# Design review: a nanobody against a PemK/MazF family toxin

The target was a PemK/MazF family toxin from an Actinomycetes type II toxin-antitoxin system, possibly a single domain of the full protein.

Target sequence: MRRGEVWDYRSISRTRRVLVVSAEALNTAGVPIIVDVTDIEPGSPALLLLAVGLGTELGGWARCRSISTGDPARFETLVGRASVEAMEQVDMALSAALSL

Starting nanobody: QVQLVESGGGLVQPGGSLRLSCAASGFSFSGDYRVTMGWFRQAPGQGLEAVAAIVVNDGSTFYADSVKGRFTISRDNSKNTLYLQMNSLRAEDTAVYYCAAAVGYYSEPGSQENYWGQGTLVTVSS

Modelled complex:
């Protein structure tokens, strides 16, 4: 997996959609950082401003407040890749969510 | 092309007031789509902080606890402009204030496009 890729990801109880946001050093080391991708609208306007639209084909919004470590063995299907413009917005949303 | 242009920043004494404006172009507050807008701020040496947000379509709002009762977010659809009225200003309100927008459709999850302004400086100092 590489930064900007959107994958179907197998959690214990279900398949989720995730966006890889980690640097390639982490991805190569097998410790990718991911955010959830969801078609469920965020519950407040502040949370919506911190979500990044990826388009319907990639599964909706990148939920940049939902950050976790991915297990490489659970990445099942490459769905596609977020645009450069979307990844720039992901950078802004992560900075805001982490108060950087 | 979408642009958000902030104005109204400046130097003000503690206890004073300022009104920030964010003029939007490239989309309409009255369009047949969802427009959510808000203000974020970044103080020197600090990260970005959400200040206030509004769903332009229905007027529902969010405020950070630190500004509740002092700041009011509003918009004027005829001018395509977002406002932040800042009253009872304190030194800790000193920051660059950024306008942000999310524009998309309810029926198309993830159709939203995000935009940010370049910021306007507010300094609260004697």
């Amino acid at each position: 997996m590489r930064r900007g890729e959107v994958w179907d990801y197998r959690s214990i109880s279900r398949t989720r959609r995730v966006l890889v946001v980690s640097a390639e050093a982490l991805n190569t080391a097998g410790v990718p950082i991911i955010v959830d991708v969801t078609d469920i609208e965020p519950g407040s306007p502040a949370l919506l401003l911190l979500a990044v639209g990826l388009g319907t084909e990639l599964g909706g919004w990148a939920r940049c407040r939902s950050i976790s470590t991915g297990d490489p063995a659970r990445f099942e299907t490459l769905v596609g890749r977020a645009s450069v413009e979307a990844m720039e917005q992901v950078d802004m949303a992560l900075s805001a969510a982490l108060s950087l | 092309q979408v642009q958000l242009v902030e104005s109204g920043g400046g130097l003000v004494q503690p206890g004073g007031s300022l009104r920030l404006s964010c003029a939007a172009s490239g989309f309409s507050f009255s369009g047949d789509y969802r427009v959510t807008m808000g203000w974020f701020r970044q103080a020197p040496g600090q990260g970005l902080e959400a200040v206030a947000a509004i769903v332009v379509n229905d007027g529902s709002t969010f405020y950070a606890d630190s500004v509740k009762g002092r700041f009011t977010i509003s918009r004027d659809n005829s001018k395509n402009t977002l406002y932040l009225q800042m009253n009872s200003l304190r030194a800790e309100d000193t920051a660059v204030y950024y306008c942000a927008a999310a524009v998309g459709y309810y029926s198309e999850p993830g159709s939203q496009e995000n935009y940010w302004g370049q910021g306007t400086l507010v300094t609260v100092s004697s």

The site included a hydrophobic helical patch of the target (Pro45, Ala46 and Leu48 to Leu50), the strand from Ala51 to Gly55, and nearby Glu41 and Trp61. It extended along the helix carrying Gln89, Met92, Ser95 and Ala96 to the end of the chain.

Structures and binding effects alike came from computational prediction and should be read as plausible estimates, since nothing was measured. Each round altered the baseline, meaning the best design up to that point. Residues were numbered sequentially along each chain, with no antibody numbering scheme.

## 1. p.Asn114Leu

Asn114, in the binder's CDR3, hydrogen-bonded to the backbone of target Leu49 and Ala51 and rested against target Gln89. Predicted affinity with p.Asn114Leu showed a decline from the baseline, which was retained.

The variant could not be placed reliably on the target. Leucine is close to asparagine in size but has no amide, so the loss of side-chain hydrogen bonds was the likely cause.

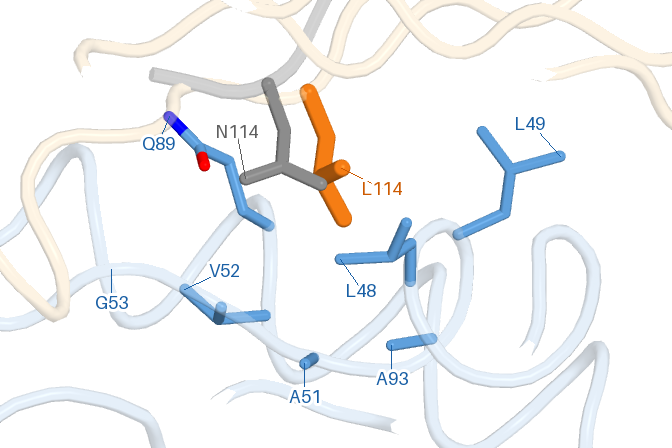
Replacement p.Asn114Leu, with the old side chain in gray, the new one in orange, and target residues including Leu49, Ala51 and Gln89 in blue. Throughout, dashed lines are the polar contacts of just the one model drawn; a bond that most other predictions lack is treated as absent in the text.

## 2. p.Thr61Val

Binder Thr61, in CDR2, only grazed target Pro45. After p.Thr61Val, predicted affinity held about level, and the baseline stayed as it was.

Valine grazed the same proline. The replacement exchanged a hydroxyl for a methyl group while preserving the branched shape, which suggested that the hydroxyl contributed little here.

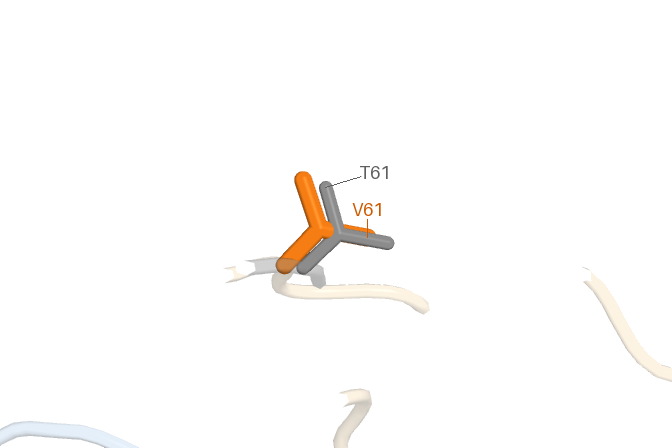
Replacement p.Thr61Val, with no target residue near enough to be drawn.

## 3. p.Gln112Tyr

Binder Gln112, in CDR3, hydrogen-bonded to the target backbone at Leu48 and Ala51 and to target Trp61, while lying against that leucine and tryptophan. The call on p.Gln112Tyr was far worse predicted binding, and it was set aside.

No dependable bound arrangement emerged. A glutamine amide can donate and accept several hydrogen bonds at once, and a rigid phenol ring probably could not reach the same partners.

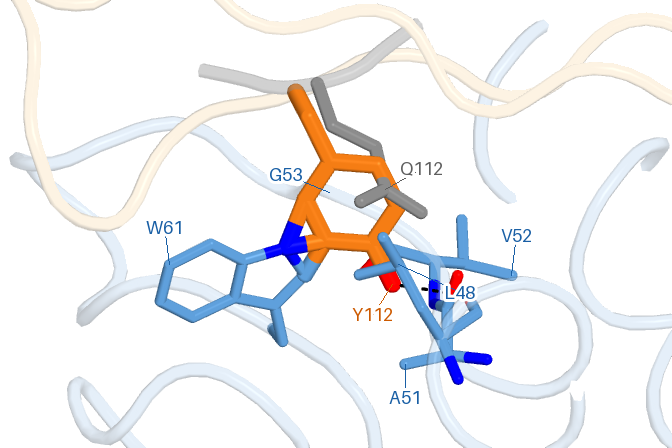
Replacement p.Gln112Tyr beside target Leu48, Ala51, Val52, Gly53 and Trp61.

## 4. p.Thr36Leu and p.Tyr106Asn

Binder Thr36, in CDR1, sat against target Pro45, Leu48 and Leu49, whereas Tyr106 in CDR3 had no consistent target contact. With p.Thr36Leu and p.Tyr106Asn, interaction with the target was predicted to be disfavoured, and neither was kept.

The binder's position became uncertain. Leucine may have crowded the helical patch despite matching its hydrophobic character, or the tyrosine may have supported the CDR3 loop. The pairing left these explanations unresolved.

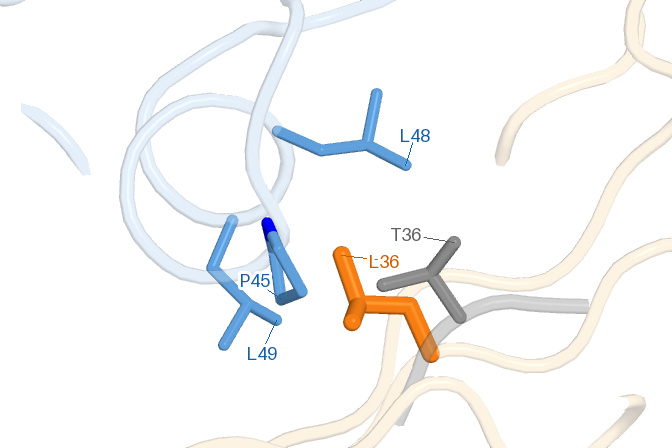
Replacement p.Thr36Leu with target Pro45, Leu48 and Leu49.

## 5. p.Gln112Val

This round placed a short, branched side chain at binder Gln112, whose amide linked target Trp61 and the target backbone at Leu48 and Ala51. Variant p.Gln112Val gave a large predicted affinity loss, so glutamine stayed.

There was no trustworthy complex from which to read new contacts. Since a smaller residue fared badly too, excess bulk could not be the whole explanation at this position, and the missing amide looked like the common factor.

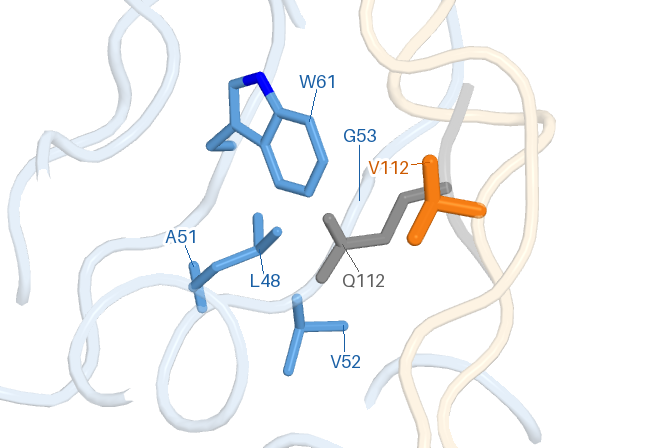
Replacement p.Gln112Val near target Leu48, Ala51 to Gly53, and Trp61.

## 6. p.Tyr106Pro and p.Gln112Arg

Both replacements fell in the binder's CDR3, where Tyr106 had no regular target partner and Gln112 bonded to target Leu48, Ala51 and Trp61. The affinity estimate for p.Tyr106Pro with p.Gln112Arg marked a steep decline from the baseline, and the pair was dropped.

The complex was not modelled with confidence. Arginine is polar, but it is longer than glutamine and its side chain cannot accept a hydrogen bond. Proline could also have distorted the loop, so neither replacement could be blamed alone.

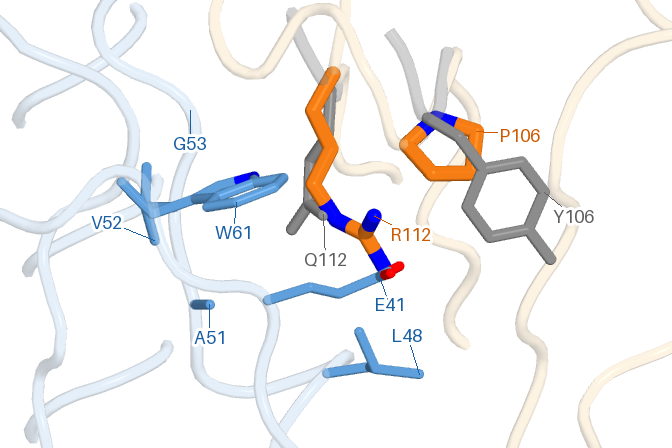
Replacements p.Gln112Arg and p.Tyr106Pro with target residues including Glu41, Leu48, Ala51 and Trp61.

## 7. p.Glu113Asn

Binder Glu113 lay between Gln112 and Asn114 in CDR3 but made no lasting contact with the target. As a result of p.Glu113Asn, predicted affinity increased, and this variant became the baseline.

Asn113 had no lasting contact at this stage either. Elsewhere, binder framework Leu48 gained a backbone hydrogen bond with target Leu100, while those from binder Gly47 to target Ser99 and binder Gly110 to target Leu54 disappeared. These shifts did not clearly explain the gain, though removing a negative charge near an acidic target may have helped.

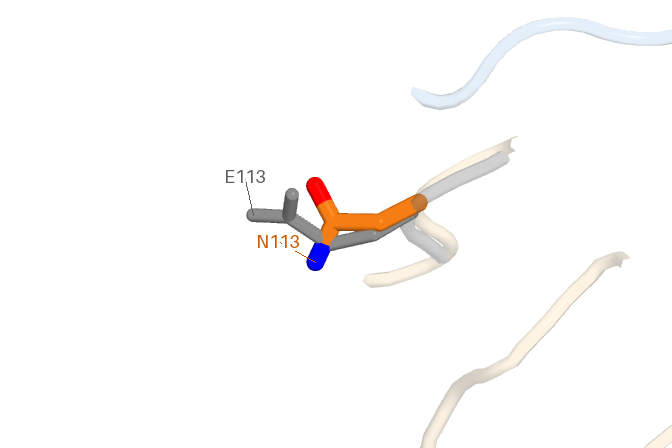
Replacement p.Glu113Asn, with no target residue within drawing distance.

## 8. p.Thr61Val and p.Ala102Ile

Binder Thr61 brushed target Pro45, and Ala102 in CDR3 lightly touched target Leu48 and Leu49. For p.Thr61Val with p.Ala102Ile, the call was much worse computed binding, leaving the baseline unchanged.

No reliable placement was found. The valine had been neutral on the previous baseline in round 2, so crowding by isoleucine was a plausible cause, although that replacement was not tested alone.

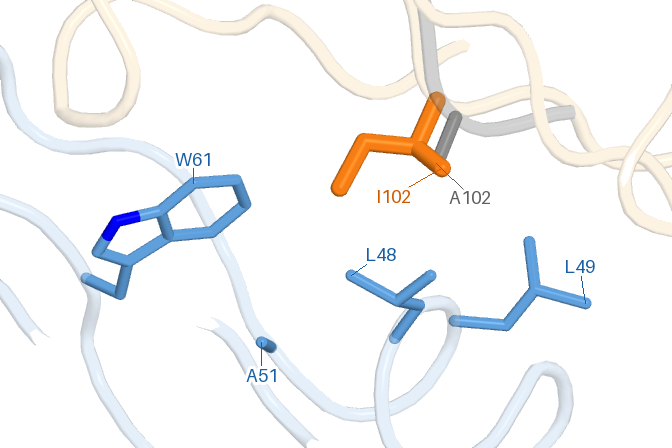
Replacement p.Ala102Ile with target Leu48, Leu49, Ala51 and Trp61.

## 9. p.Asn114Tyr

In the current baseline, binder Asn114 hydrogen-bonded to the backbone of target Ala51 and leaned on target Gln89. Under p.Asn114Tyr, the modelled interaction was strongly disfavoured, and asparagine was retained.

The tyrosine's contacts could not be established. Its hydroxyl sits much farther from the main chain than the asparagine amide, so it probably could not preserve the close approach to the target backbone.

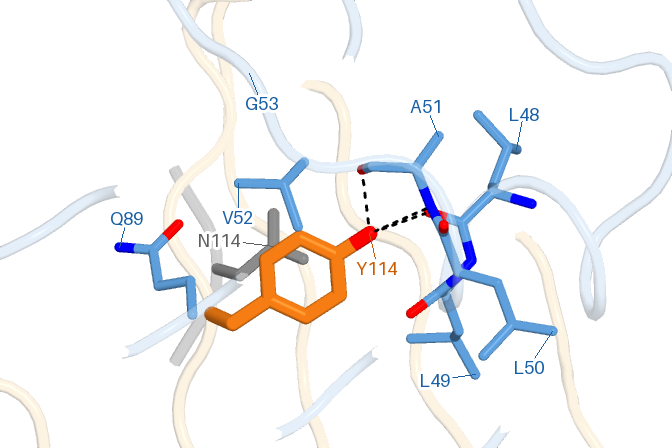
Replacement p.Asn114Tyr alongside target Leu48 to Gly53 and Gln89.

## 10. p.Gln112Tyr

The replacement from round 3 recurred, now next to binder Asn113, with Gln112 still bonding to target Leu48, Ala51 and Trp61 beforehand. Variant p.Gln112Tyr led to a large loss of predicted affinity and was discarded.

Once more, the binder had no well-defined position. The neighbouring change had apparently done nothing to relax the preference for glutamine.

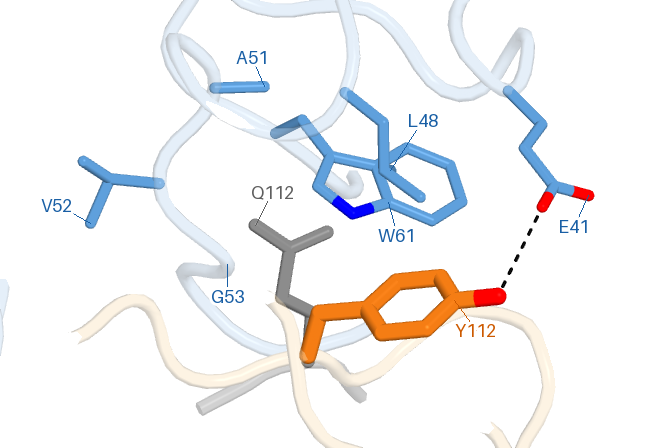
Replacement p.Gln112Tyr with target Glu41, Leu48, Ala51 to Gly53, and Trp61.

## 11. p.Arg34Glu and p.Ala101Gly

Binder Arg34, in CDR1, formed a salt bridge with target Glu41, while Ala101 in CDR3 just reached target Leu49. Computed affinity for p.Arg34Glu with p.Ala101Gly registered a sharp decline from the baseline, and neither went forward.

The bound structure was too uncertain to interpret. Charge reversal would be expected to turn attraction to Glu41 into repulsion, but glycine might also have loosened the base of CDR3.

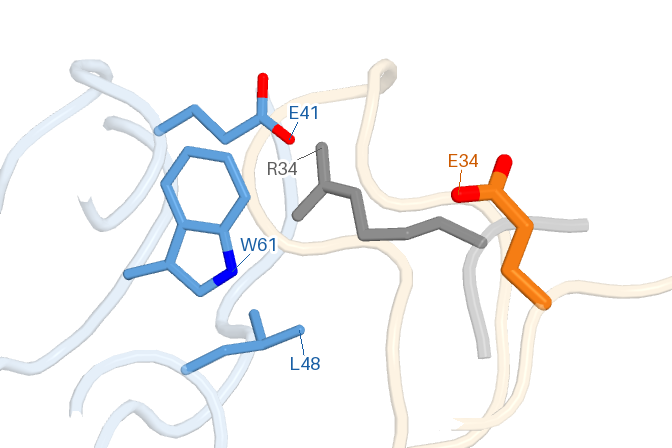
Replacement p.Arg34Glu with target Glu41, Leu48 and Trp61.

## 12. p.Asn114His

A polar ring took the place of binder Asn114, which had bonded to the backbone of target Ala51 and touched target Gln89. As a result of p.Asn114His, expected affinity decreased greatly, and the baseline stood.

No convincing complex was obtained. Histidine can donate and accept hydrogen bonds, so polarity alone seemed insufficient. Taken with leucine and tyrosine, it pointed to a need for the size and geometry of a short amide.

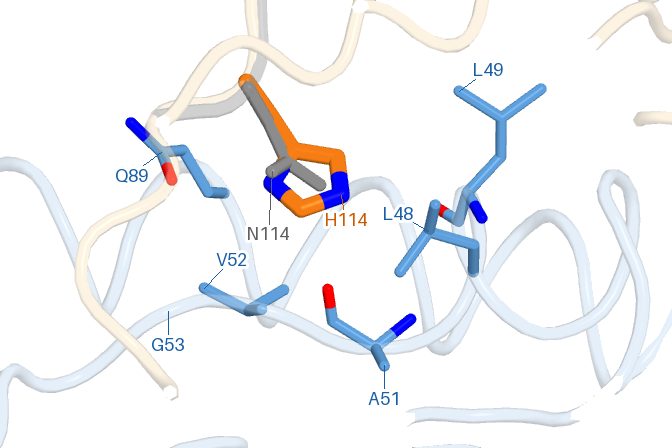
Replacement p.Asn114His among target residues including Leu49, Ala51 and Gln89.

## 13. p.Arg34Asp and p.Gly38Lys

Both positions were in the binder's CDR1, with Arg34 paired to target Glu41 and Gly38 in marginal contact with target Leu49. The verdict on p.Arg34Asp with p.Gly38Lys was far worse predicted binding, and both were rejected.

The variant lacked a credible binding position. Aspartate probably repelled Glu41, and lysine may have forced a long, charged chain against a hydrophobic surface. As in round 11, the cost of losing arginine was not isolated.

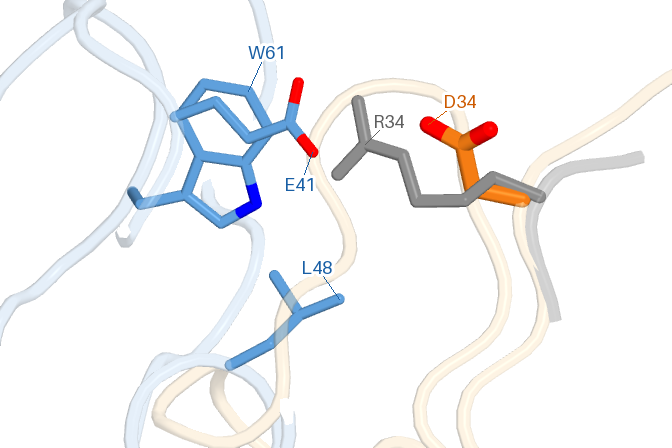
Replacement p.Arg34Asp, with the variant superimposed on the earlier design's pose, near target Glu41, Leu48 and Trp61.

## 14. p.Ala100Val

Binder Ala100, at the start of CDR3, made only glancing contact with target Leu49. Under p.Ala100Val, interaction with the target was predicted to be favoured, and valine joined Asn113 in the baseline.

Val100 still only skimmed Leu49, but binder Leu48 gained contact with target Ser95. Direct contacts offered little explanation. Valine suits strand conformations and may have steadied the base of the loop.

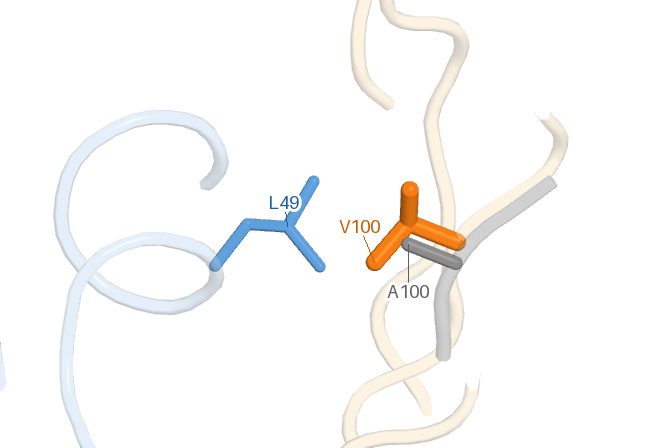
Replacement p.Ala100Val beside target Leu49.

## 15. p.Val55Ile and p.Gly110Thr

Binder Val55, in CDR2, rested on target Pro45, and Gly110 in CDR3 formed backbone hydrogen bonds with target Gly55 and, in this baseline, Leu54. The variant carrying p.Val55Ile and p.Gly110Thr yielded a predicted affinity gain, and both entered the baseline.

Ile55 reached target Leu48 as well as Pro45. Thr110 kept both backbone bonds, fitted against target Gly55, Gly60 and Trp61, and hydrogen-bonded to the backbone of target Thr56. Binder Gln112 lost its packing against target Leu48. Both new side chains plausibly filled spare room, but their contributions could not be separated.

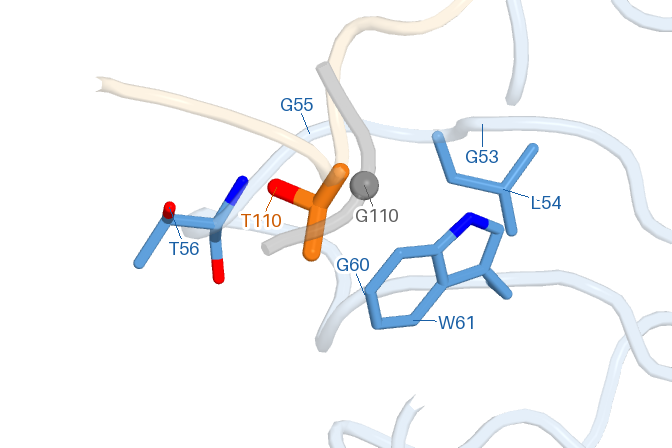
Replacement p.Gly110Thr with target Gly53 to Thr56, Gly60 and Trp61.

## 16. p.Gln112Leu

Binder Gln112 now engaged the target through its hydrogen bonds to Trp61 and the backbone of Leu48 and Ala51. The affinity prediction for p.Gln112Leu was a large decline from the baseline, so glutamine remained.

Here the contacts could be read. Leucine lay against target Ala51 and Trp61 and made a backbone bond with target Gly53, but the amide's bonds were gone. Binder Thr110 and Asn114 gained hydrogen bonds to target Thr56 and Leu49, respectively, while binder Phe40 lost contact with target Leu50. The additions apparently could not compensate for the amide, consistent with the other replacements at this position.

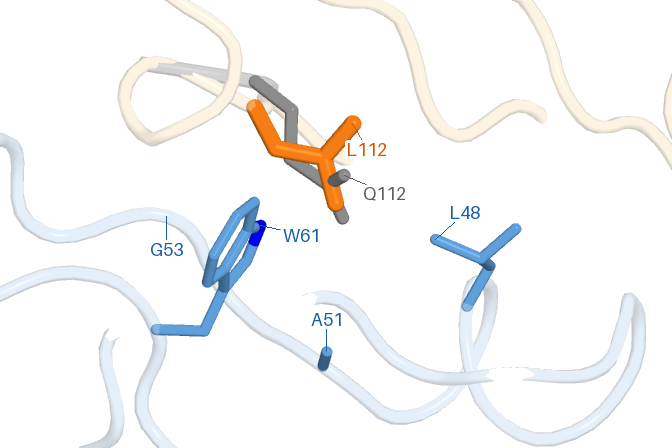
Replacement p.Gln112Leu with target Leu48, Ala51, Gly53 and Trp61.

## 17. p.Phe62Tyr

Binder Phe62, in CDR2, lay against target Ala46. Following p.Phe62Tyr, modelled affinity held roughly steady, and the baseline kept phenylalanine.

Tyrosine preserved the Ala46 contact, and binder Thr110 gained a hydrogen bond to target Thr56. The shared ring probably supplied the packing, with the added hydroxyl finding no target partner.

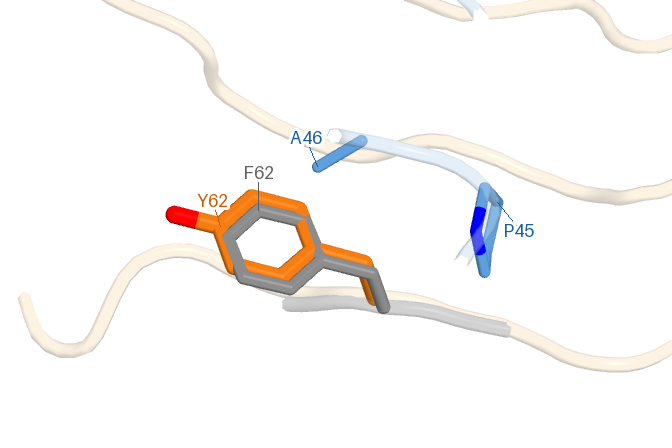
Replacement p.Phe62Tyr beside target Pro45 and Ala46.

## The resulting design

The best design was the baseline from round 15, carrying p.Val55Ile, p.Ala100Val, p.Gly110Thr and p.Glu113Asn. Its predicted binding ranked far above that of the start, and its interface was modelled with confidence.

Final sequence: QVQLVESGGGLVQPGGSLRLSCAASGFSFSGDYRVTMGWFRQAPGQGLEAVAAIIVNDGSTFYADSVKGRFTISRDNSKNTLYLQMNSLRAEDTAVYYCVAAVGYYSEPTSQNNYWGQGTLVTVSS

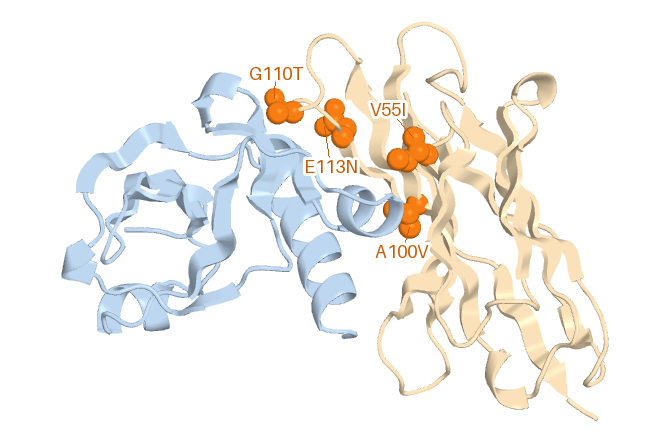
The whole final complex, with the target in pale blue, the binder in pale orange, and side chains that differ from the start as orange spheres.

## What the target wants from a binder

The predictions most clearly favoured two CDR3 amides facing the target backbone: glutamine at binder position 112 and asparagine at 114. Every alternative tried there lowered predicted affinity. Between them, asparagine was preferred to glutamate at 113, and it hydrogen-bonded to target Gln89 in the final model.

Around these residues, the favoured design covered the target's hydrophobic helical patch with binder Thr36, Phe40, Ala53, Ile55 and Phe62, the last interchangeable with tyrosine. Binder framework Leu48 and Trp116 met the target's terminal helix, and binder Arg34 supplied a positive charge opposite target Glu41. Modest enlargement was favoured with valine at binder position 100, and with isoleucine at 55 and threonine at 110 as a pair.

The predictions argued against giving up either key amide for hydrophobic or aromatic side chains. They also cautioned against an acidic residue at binder position 34 and larger side chains at 36, 38 and 102, although that evidence came only from paired replacements.